Tuning a nanobody against an oomycete SGNH hydrolase

The target is an SGNH hydrolase-type esterase domain-containing protein from Oomycota, possibly one domain of a longer chain. Its site is largely helical and mixes aromatic, aliphatic and polar side chains.

Target sequence: MDGWQRCRITDVLGVRNSPRWLVDYALPTFETEIKMQYAPTLVTVFLGANDAALTTGPNARQHVPLDEFRENLVHIIRSITPLLPPRAKILLITPPAVIDSTRSNGDRSNDAAGEYARACVDVASAENVAVVDLHTYFNSNYPVEGERKAFFSDGLHLSAQGNYVTAQLIEAAMNRILDAVDLAHIGGLQLPGFQSLPLAT

Starting nanobody: QVQLVESGGGLVQPGGRLRLSCAASGFTESIILVQWYRQSPGTERELVAAIIMRTGETDYGDSVKGRFTISRDNAKTTVYLEMNSLKPEDTATYYCSALTFEENYWGRGTQVTVSS

A model of the two together, with the target as the first chain:
Amino acid sequence: MDGWQRCRITDVLGVRNSPRWLVDYALPTFETEIKMQYAPTLVTVFLGANDAALTTGPNARQHVPLDEFRENLVHIIRSITPLLPPRAKILLITPPAVIDSTRSNGDRSNDAAGEYARACVDVASAENVAVVDLHTYFNSNYPVEGERKAFFSDGLHLSAQGNYVTAQLIEAAMNRILDAVDLAHIGGLQLPGFQSLPLAT
Amino acid sequence: QVQLVESGGGLVQPGGRLRLSCAASGFTESIILVQWYRQSPGTERELVAAIIMRTGETDYGDSVKGRFTISRDNAKTTVYLEMNSLKPEDTATYYCSALTFEENYWGRGTQVTVSS
């Protein structure tokens, strides 16, 4: 039960208090209305950061075993797919990197987030959906922790720079998987997470 | 060939000024973000300044706020770091980096030494 509740569809990072409740509301009514209102061209699934909470730390209640997380992702994708128009695309977004030196309480780790990011990538491949691998992107481009810190406000949540970079990666992925008509539809909806991610001042 | 070339480093007295340049060439993708980092021997590399290339929005490390200014030229091929009121603790190798969709590129660094 807890593992399923933690696999939620969210919009792009930086949409505040955002739409975990899109998944948490009564599924048939709310999900259907949101999809029809958006001319359902794209669904982003950005899950797993909480599921990767360490079992020995203060957030162990959030932990979902890795195999259960994989199954939950597959289940979400397969539950959503029949509800979408034939042209609609699903985009998975992995957990981002974690700055280990900020996690002295033992709630998260970069290695654990990586395991769940790998699961997202594996599920995307198996289910033939697109993925943005944030964990690999930040760790490969900023292998030294001091370099990565700029992208995370408290070592766990994305900073303004982190959100901007993430939004650019998602936009690039959208440009690869959607045609011009579908991109115009999404642009007309003006998704909040993509358009106004400031740098922290 | 993708290149980032830093210049403008040198020896300067406390209270002095320097202007660093980071010239980008050979890029086939848009540059998302340019950052200046610095590193002294025995320390971790620390963020000095960042600029979002599309919007011109900037950010600064706490130790340099109000003294350093990052900017870009109109052609968006060169990024500058104007360093004012320099202190001995600003002594470091300064590196620029340019992040694209695929990867982050680093320059080789330029030395800044602030000594009386």

All structures and outcomes here are computational predictions, and no effect on binding has been measured experimentally. Numbering runs sequentially along each chain and follows no antibody scheme. Each mutant is built from and compared with the reference, the best design so far, initially the starting nanobody.

The first mutant changes the binder's Q to W at position 35, R to H at 54 and D to V at 59. Q35 in CDR1 and D59 in CDR2 hydrogen-bond to target Q161, while R54 grazes target Y164, Q168 and E171. The modelled interface deteriorates sharply, and the nanobody cannot be placed reliably. Losing polar partners for Q161 is one plausible cause.

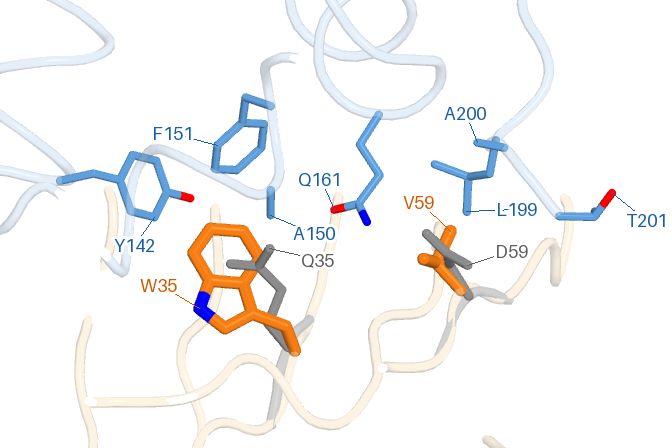
Q35W and D59V near target F151 and Q161, overlaid on the reference pose, with old side chains gray, new ones orange and target residues blue. Each close-up shows one of several predicted models, with close polar atoms joined by dashes; some don't hold up in repeat predictions, and the text doesn't count them.

The second mutant changes L to F at position 99 in CDR3, where leucine nestles against target Y137, N141, Y142 and V165. The predicted effect is strongly negative, with no dependable binding mode. A rigid ring is probably too large for this hollow.

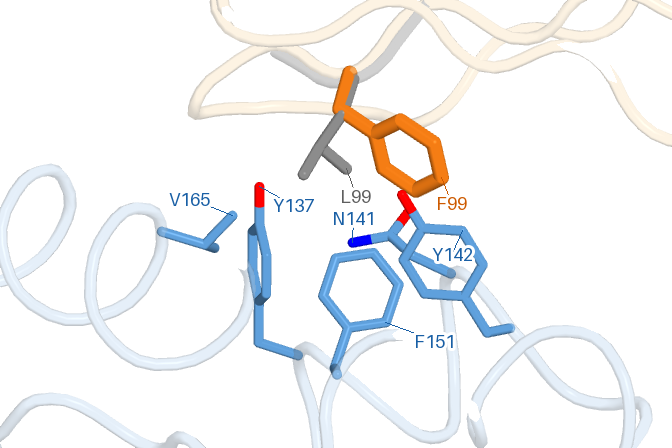
L99F among target Y137, N141, Y142 and V165, overlaid on the reference pose.

Next come Q to K at position 35, D to G at 59 and E to R at 102. The first two residues bond to target Q161, and E102 in CDR3 brushes target Y137 and N141. The combination is computed to be highly unfavorable, and its placement is uncertain. Disturbing Q161's partners may matter, as may the added positive charge.

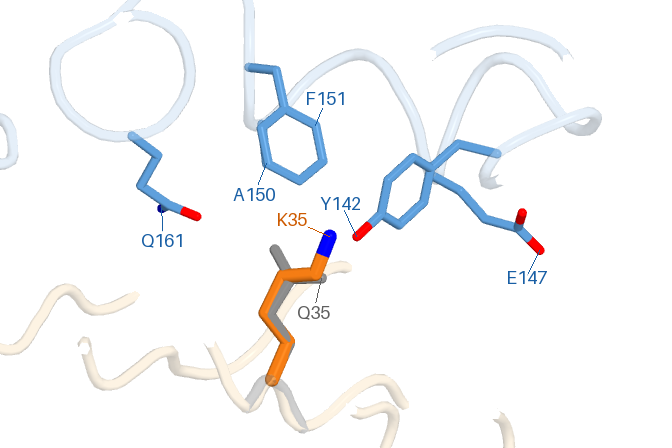
Q35K near target E147, F151 and Q161, overlaid on the reference pose.

The fourth mutant changes F to W at position 101, a CDR3 residue resting on target Q168 and A172. This is predicted to impair binding severely. No reliable pose emerges, perhaps because the larger indole does not fit against the helix.

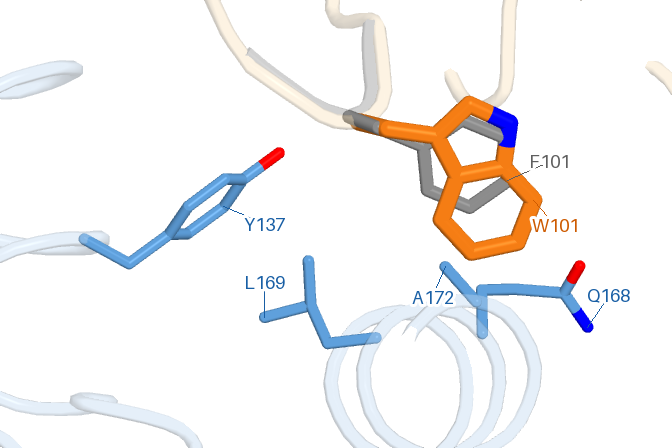
F101W beside target Q168, L169 and A172.

The fifth combines I to D at position 52, L to F at 99 and E to F at 102. I52 in CDR2 contacts target Y164, L99 fills its hollow, and E102 is peripheral. The modelled interface deteriorates greatly, leaving no trustworthy pose. F99, already damaging alone, could suffice to explain this.

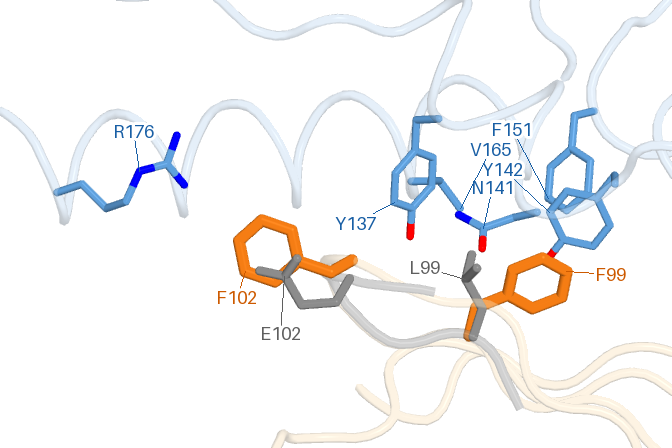
L99F and E102F near target Y137, N141 and Y142, overlaid on the reference pose.

The sixth pairs Q to S at position 35 with L to F at 99, replacing a partner of target Q161 and the leucine beside target Y137 and Y142. The predicted effect is again very negative and the pose unresolved. Serine may be too short to reach Q161, but F99 masks its contribution.

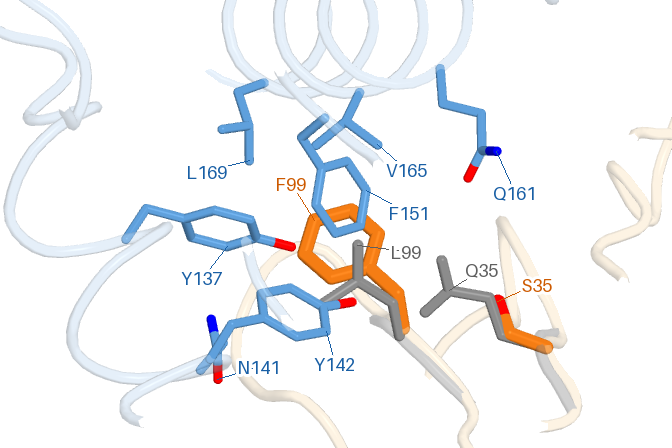
Q35S and L99F near target Y142, Q161 and V165, overlaid on the reference pose.

The seventh changes R to Y at position 54 and E to N at 102. R54 lightly touches target Y164, Q168 and E171, and E102 skims Y137 and N141. The pair is computed to be very unfavorable, without a credible pose. Such faint contacts explain little, though arginine's attraction to acidic E171 might matter.

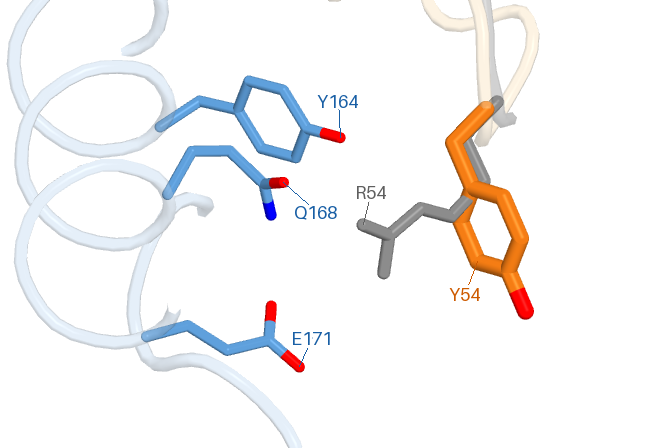
R54Y near target Y164, Q168 and E171.

The eighth changes L to V at position 99, in the hollow by target Y137 and Y142, and E to Q at 103, which just reaches target N141. The modelled interface improves, and this becomes the reference. V99 only grazes its surroundings, and Q103 remains marginal. Binder L33 shifts from target F151 to Q161, which binder A50 also meets. Binder N104 trades its bond to Y142 for one to N141's backbone, and D59's bond to Q161 drops out. These contacts do not clearly explain the gain; removing a negative charge may contribute.

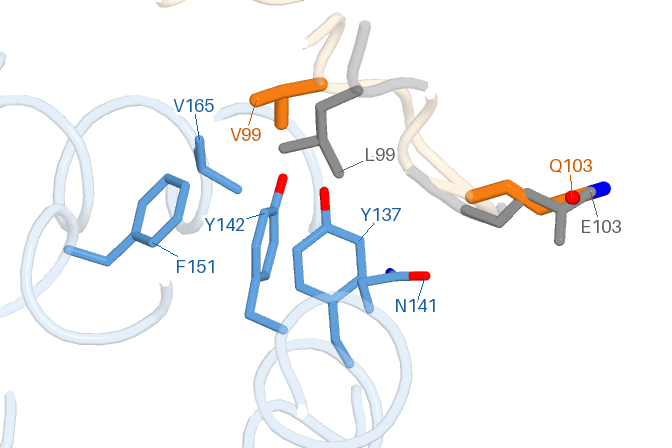
L99V and E103Q near target Y137, N141 and Y142.

The ninth changes I to F at position 32 in CDR1, where isoleucine lies against target Y164 and Q168. Binding is predicted to be greatly impaired. F32 keeps both neighbors and adds V165, while binder F101 moves from Q168 to L169. The ring may crowd CDR3, so an extra contact need not be a benefit.

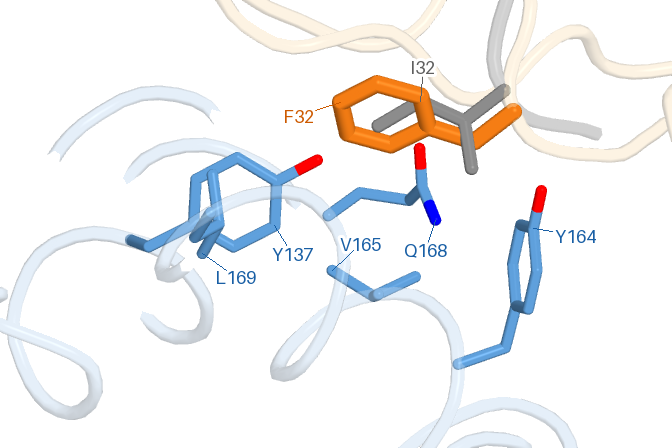
I32F beside target Y164, V165 and Q168.

The tenth changes I to F at position 52, which in this reference touches target Y164 and F194. The predicted effect is positive, and the mutation is carried forward. F52 leaves F194 and spans A160, Q161 and Y164. Binder I32 gives up its packing against Y164, but its backbone and that of R54 now hydrogen-bond to this tyrosine, and L33 returns to F151. The broad ring probably covers the helix better and seats the neighboring loops.

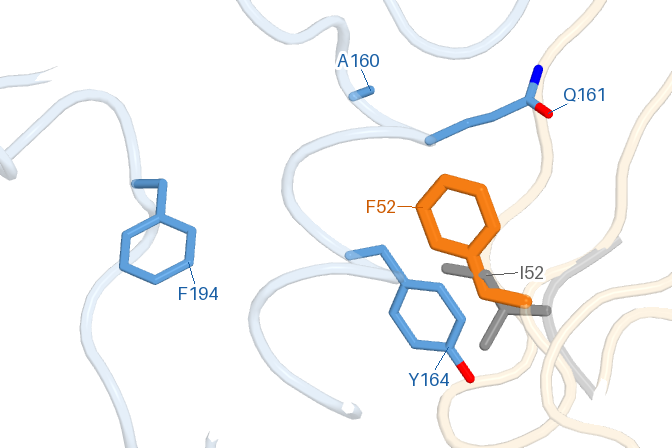
I52F with target A160, Q161, Y164 and F194.

The eleventh changes L to A at position 33 and R to K at 54. L33 contacts target F151. R54 now lies against target Y164, bonds to it and to Q168, and forms a salt bridge with E171. The modelled interface deteriorates drastically, with no secure placement. Alanine removes hydrophobic surface, and lysine may not reproduce arginine's hydrogen bonding; either could be responsible.

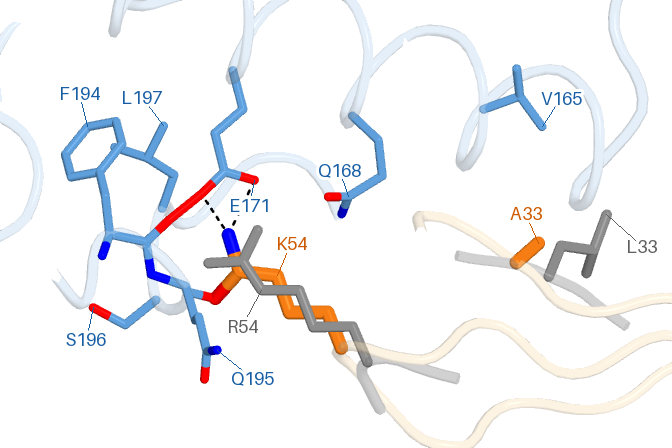
L33A and R54K with target V165, Q168 and E171.

The twelfth changes I to M at position 32, F to D at 52 and F to W at 101. I32 engages target Y164 and Q168, F52 covers A160, Q161 and Y164, and F101 meets Q168 and A172. The set is computed to be strongly unfavorable, and the pose is unreliable. W101 was harmful alone, and aspartate seems a poor substitute for a packed ring.

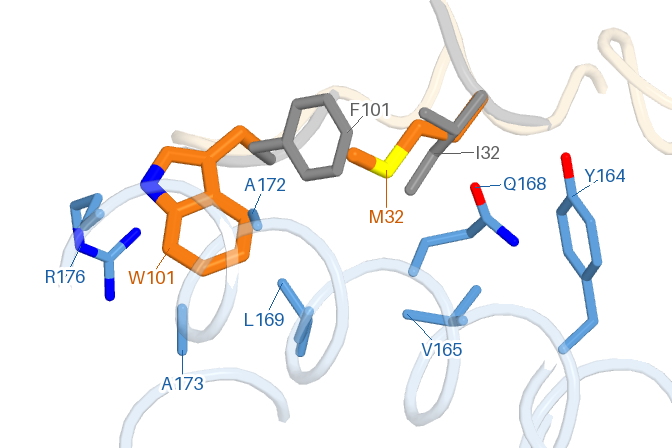
I32M and F101W near target Y164, Q168 and A172, overlaid on the reference pose.

The thirteenth changes F to I at position 52, the ring over target A160, Q161 and Y164, and D to E at 59, which again bonds to Q161 in this reference. It is predicted to impair binding. E59 keeps the bond, but I52 reaches only Y164, and the backbone bonds from binder I32 and R54 disappear. This undoes the rearrangement that came with F52, pointing to position 52 as the likelier cause.

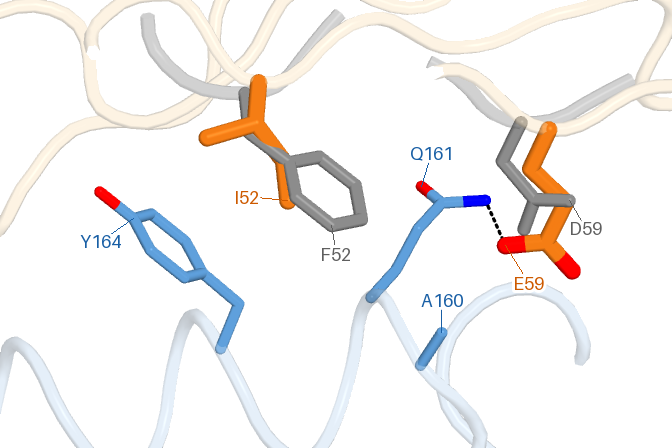
F52I and D59E beside target A160, Q161 and Y164.

The fourteenth changes E to S at position 29, V to L at 99 and F to V at 101. E29 in CDR1 has no steady target contact, V99 skims target Y137 and Y142, and F101 rests on Q168 and A172. The combination is computed to be favorable and becomes the reference. S29 also lacks a steady contact, L99 sits snugly against Y137, Y142 and V165, and V101 meets L169 and A172. Binder N104 regains its bond to Y142. A refilled hollow and a compact neighbor may seat CDR3 better, though no mutation can be credited individually.

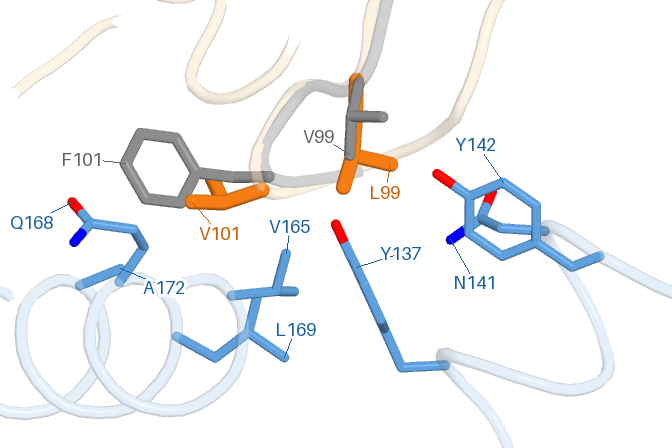
V99L and F101V near target Y137, Y142, V165, L169 and A172.

The fifteenth changes L to F at position 33 and F to I at 52. L33 now touches target F151 and Y164, while F52 spans A160, Q161 and Y164. The predicted effect is severely negative. F33 adds Q161 and V165, but I52 retains only Y164. Hydrogen bonds vanish from binder I32 to Y164, Q35 to Q161 and framework Y37 to E147's backbone. Bulk at 33 may displace these polar partners, compounding the loss of F52.

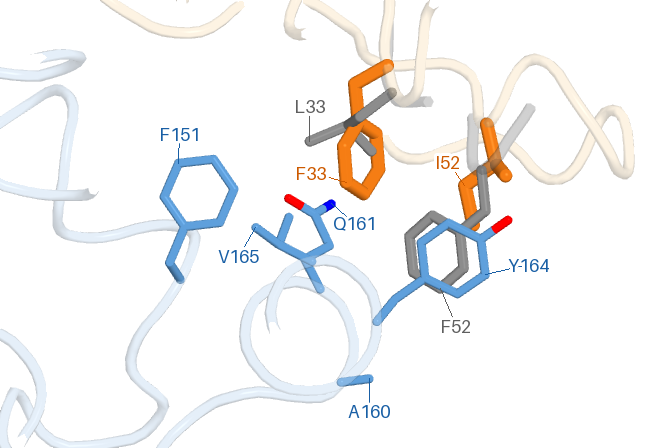
L33F and F52I among target F151, Q161, Y164 and V165.

The sixteenth changes Q to E at position 35, D to E at 59 and T to N at 100. Q35 and D59 bond to target Q161, and T100's backbone bonds to target Y137. The modelled interface deteriorates substantially. E35 and N100 keep their bonds, but E59 only brushes A160 and Q161. In the framework, Y37 loses its bond to target E147's backbone and R45 its packing against that residue. A new negative charge at 35, near E147, may be to blame.

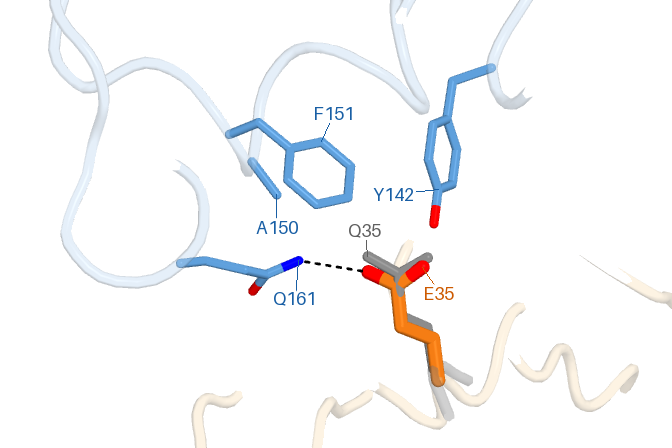
Q35E near target Y142, A150, F151 and Q161.

The best design overall is the fourteenth mutant, predicted to bind far better than the start, with a confidently modelled interface. It retains E to S at position 29, I to F at 52, F to V at 101 and E to Q at 103, while position 99 is back to leucine.

Final nanobody: QVQLVESGGGLVQPGGRLRLSCAASGFTSSIILVQWYRQSPGTERELVAAIFMRTGETDYGDSVKGRFTISRDNAKTTVYLEMNSLKPEDTATYYCSALTVEQNYWGRGTQVTVSS

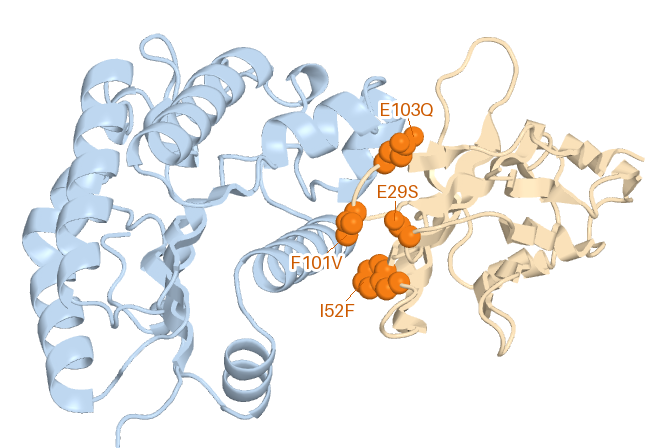
The final complex, with the target pale blue, the nanobody pale orange and side chains differing from the start as orange spheres.

Against this target, the predictions favor an aromatic ring at binder position 52, covering target A160, Q161 and Y164, the only gain isolated by a single mutation. Elsewhere they favor modest aliphatic side chains: I32 by target Q168, L33 by F151 and Y164, leucine or valine at 99 by Y137 and Y142, and V101 by L169 and A172.

The favored design also keeps its polar anchors, although none was tested alone. Binder Q35 and D59 bond to target Q161, R54 engages Q168 and E171, and N104 bonds to N141 and Y142. Framework Y37, R45 and W106 surround target E147. The predictions argue against phenylalanine at 32 or 99 and tryptophan at 101 and, less directly, against replacing L33, Q35 or R54.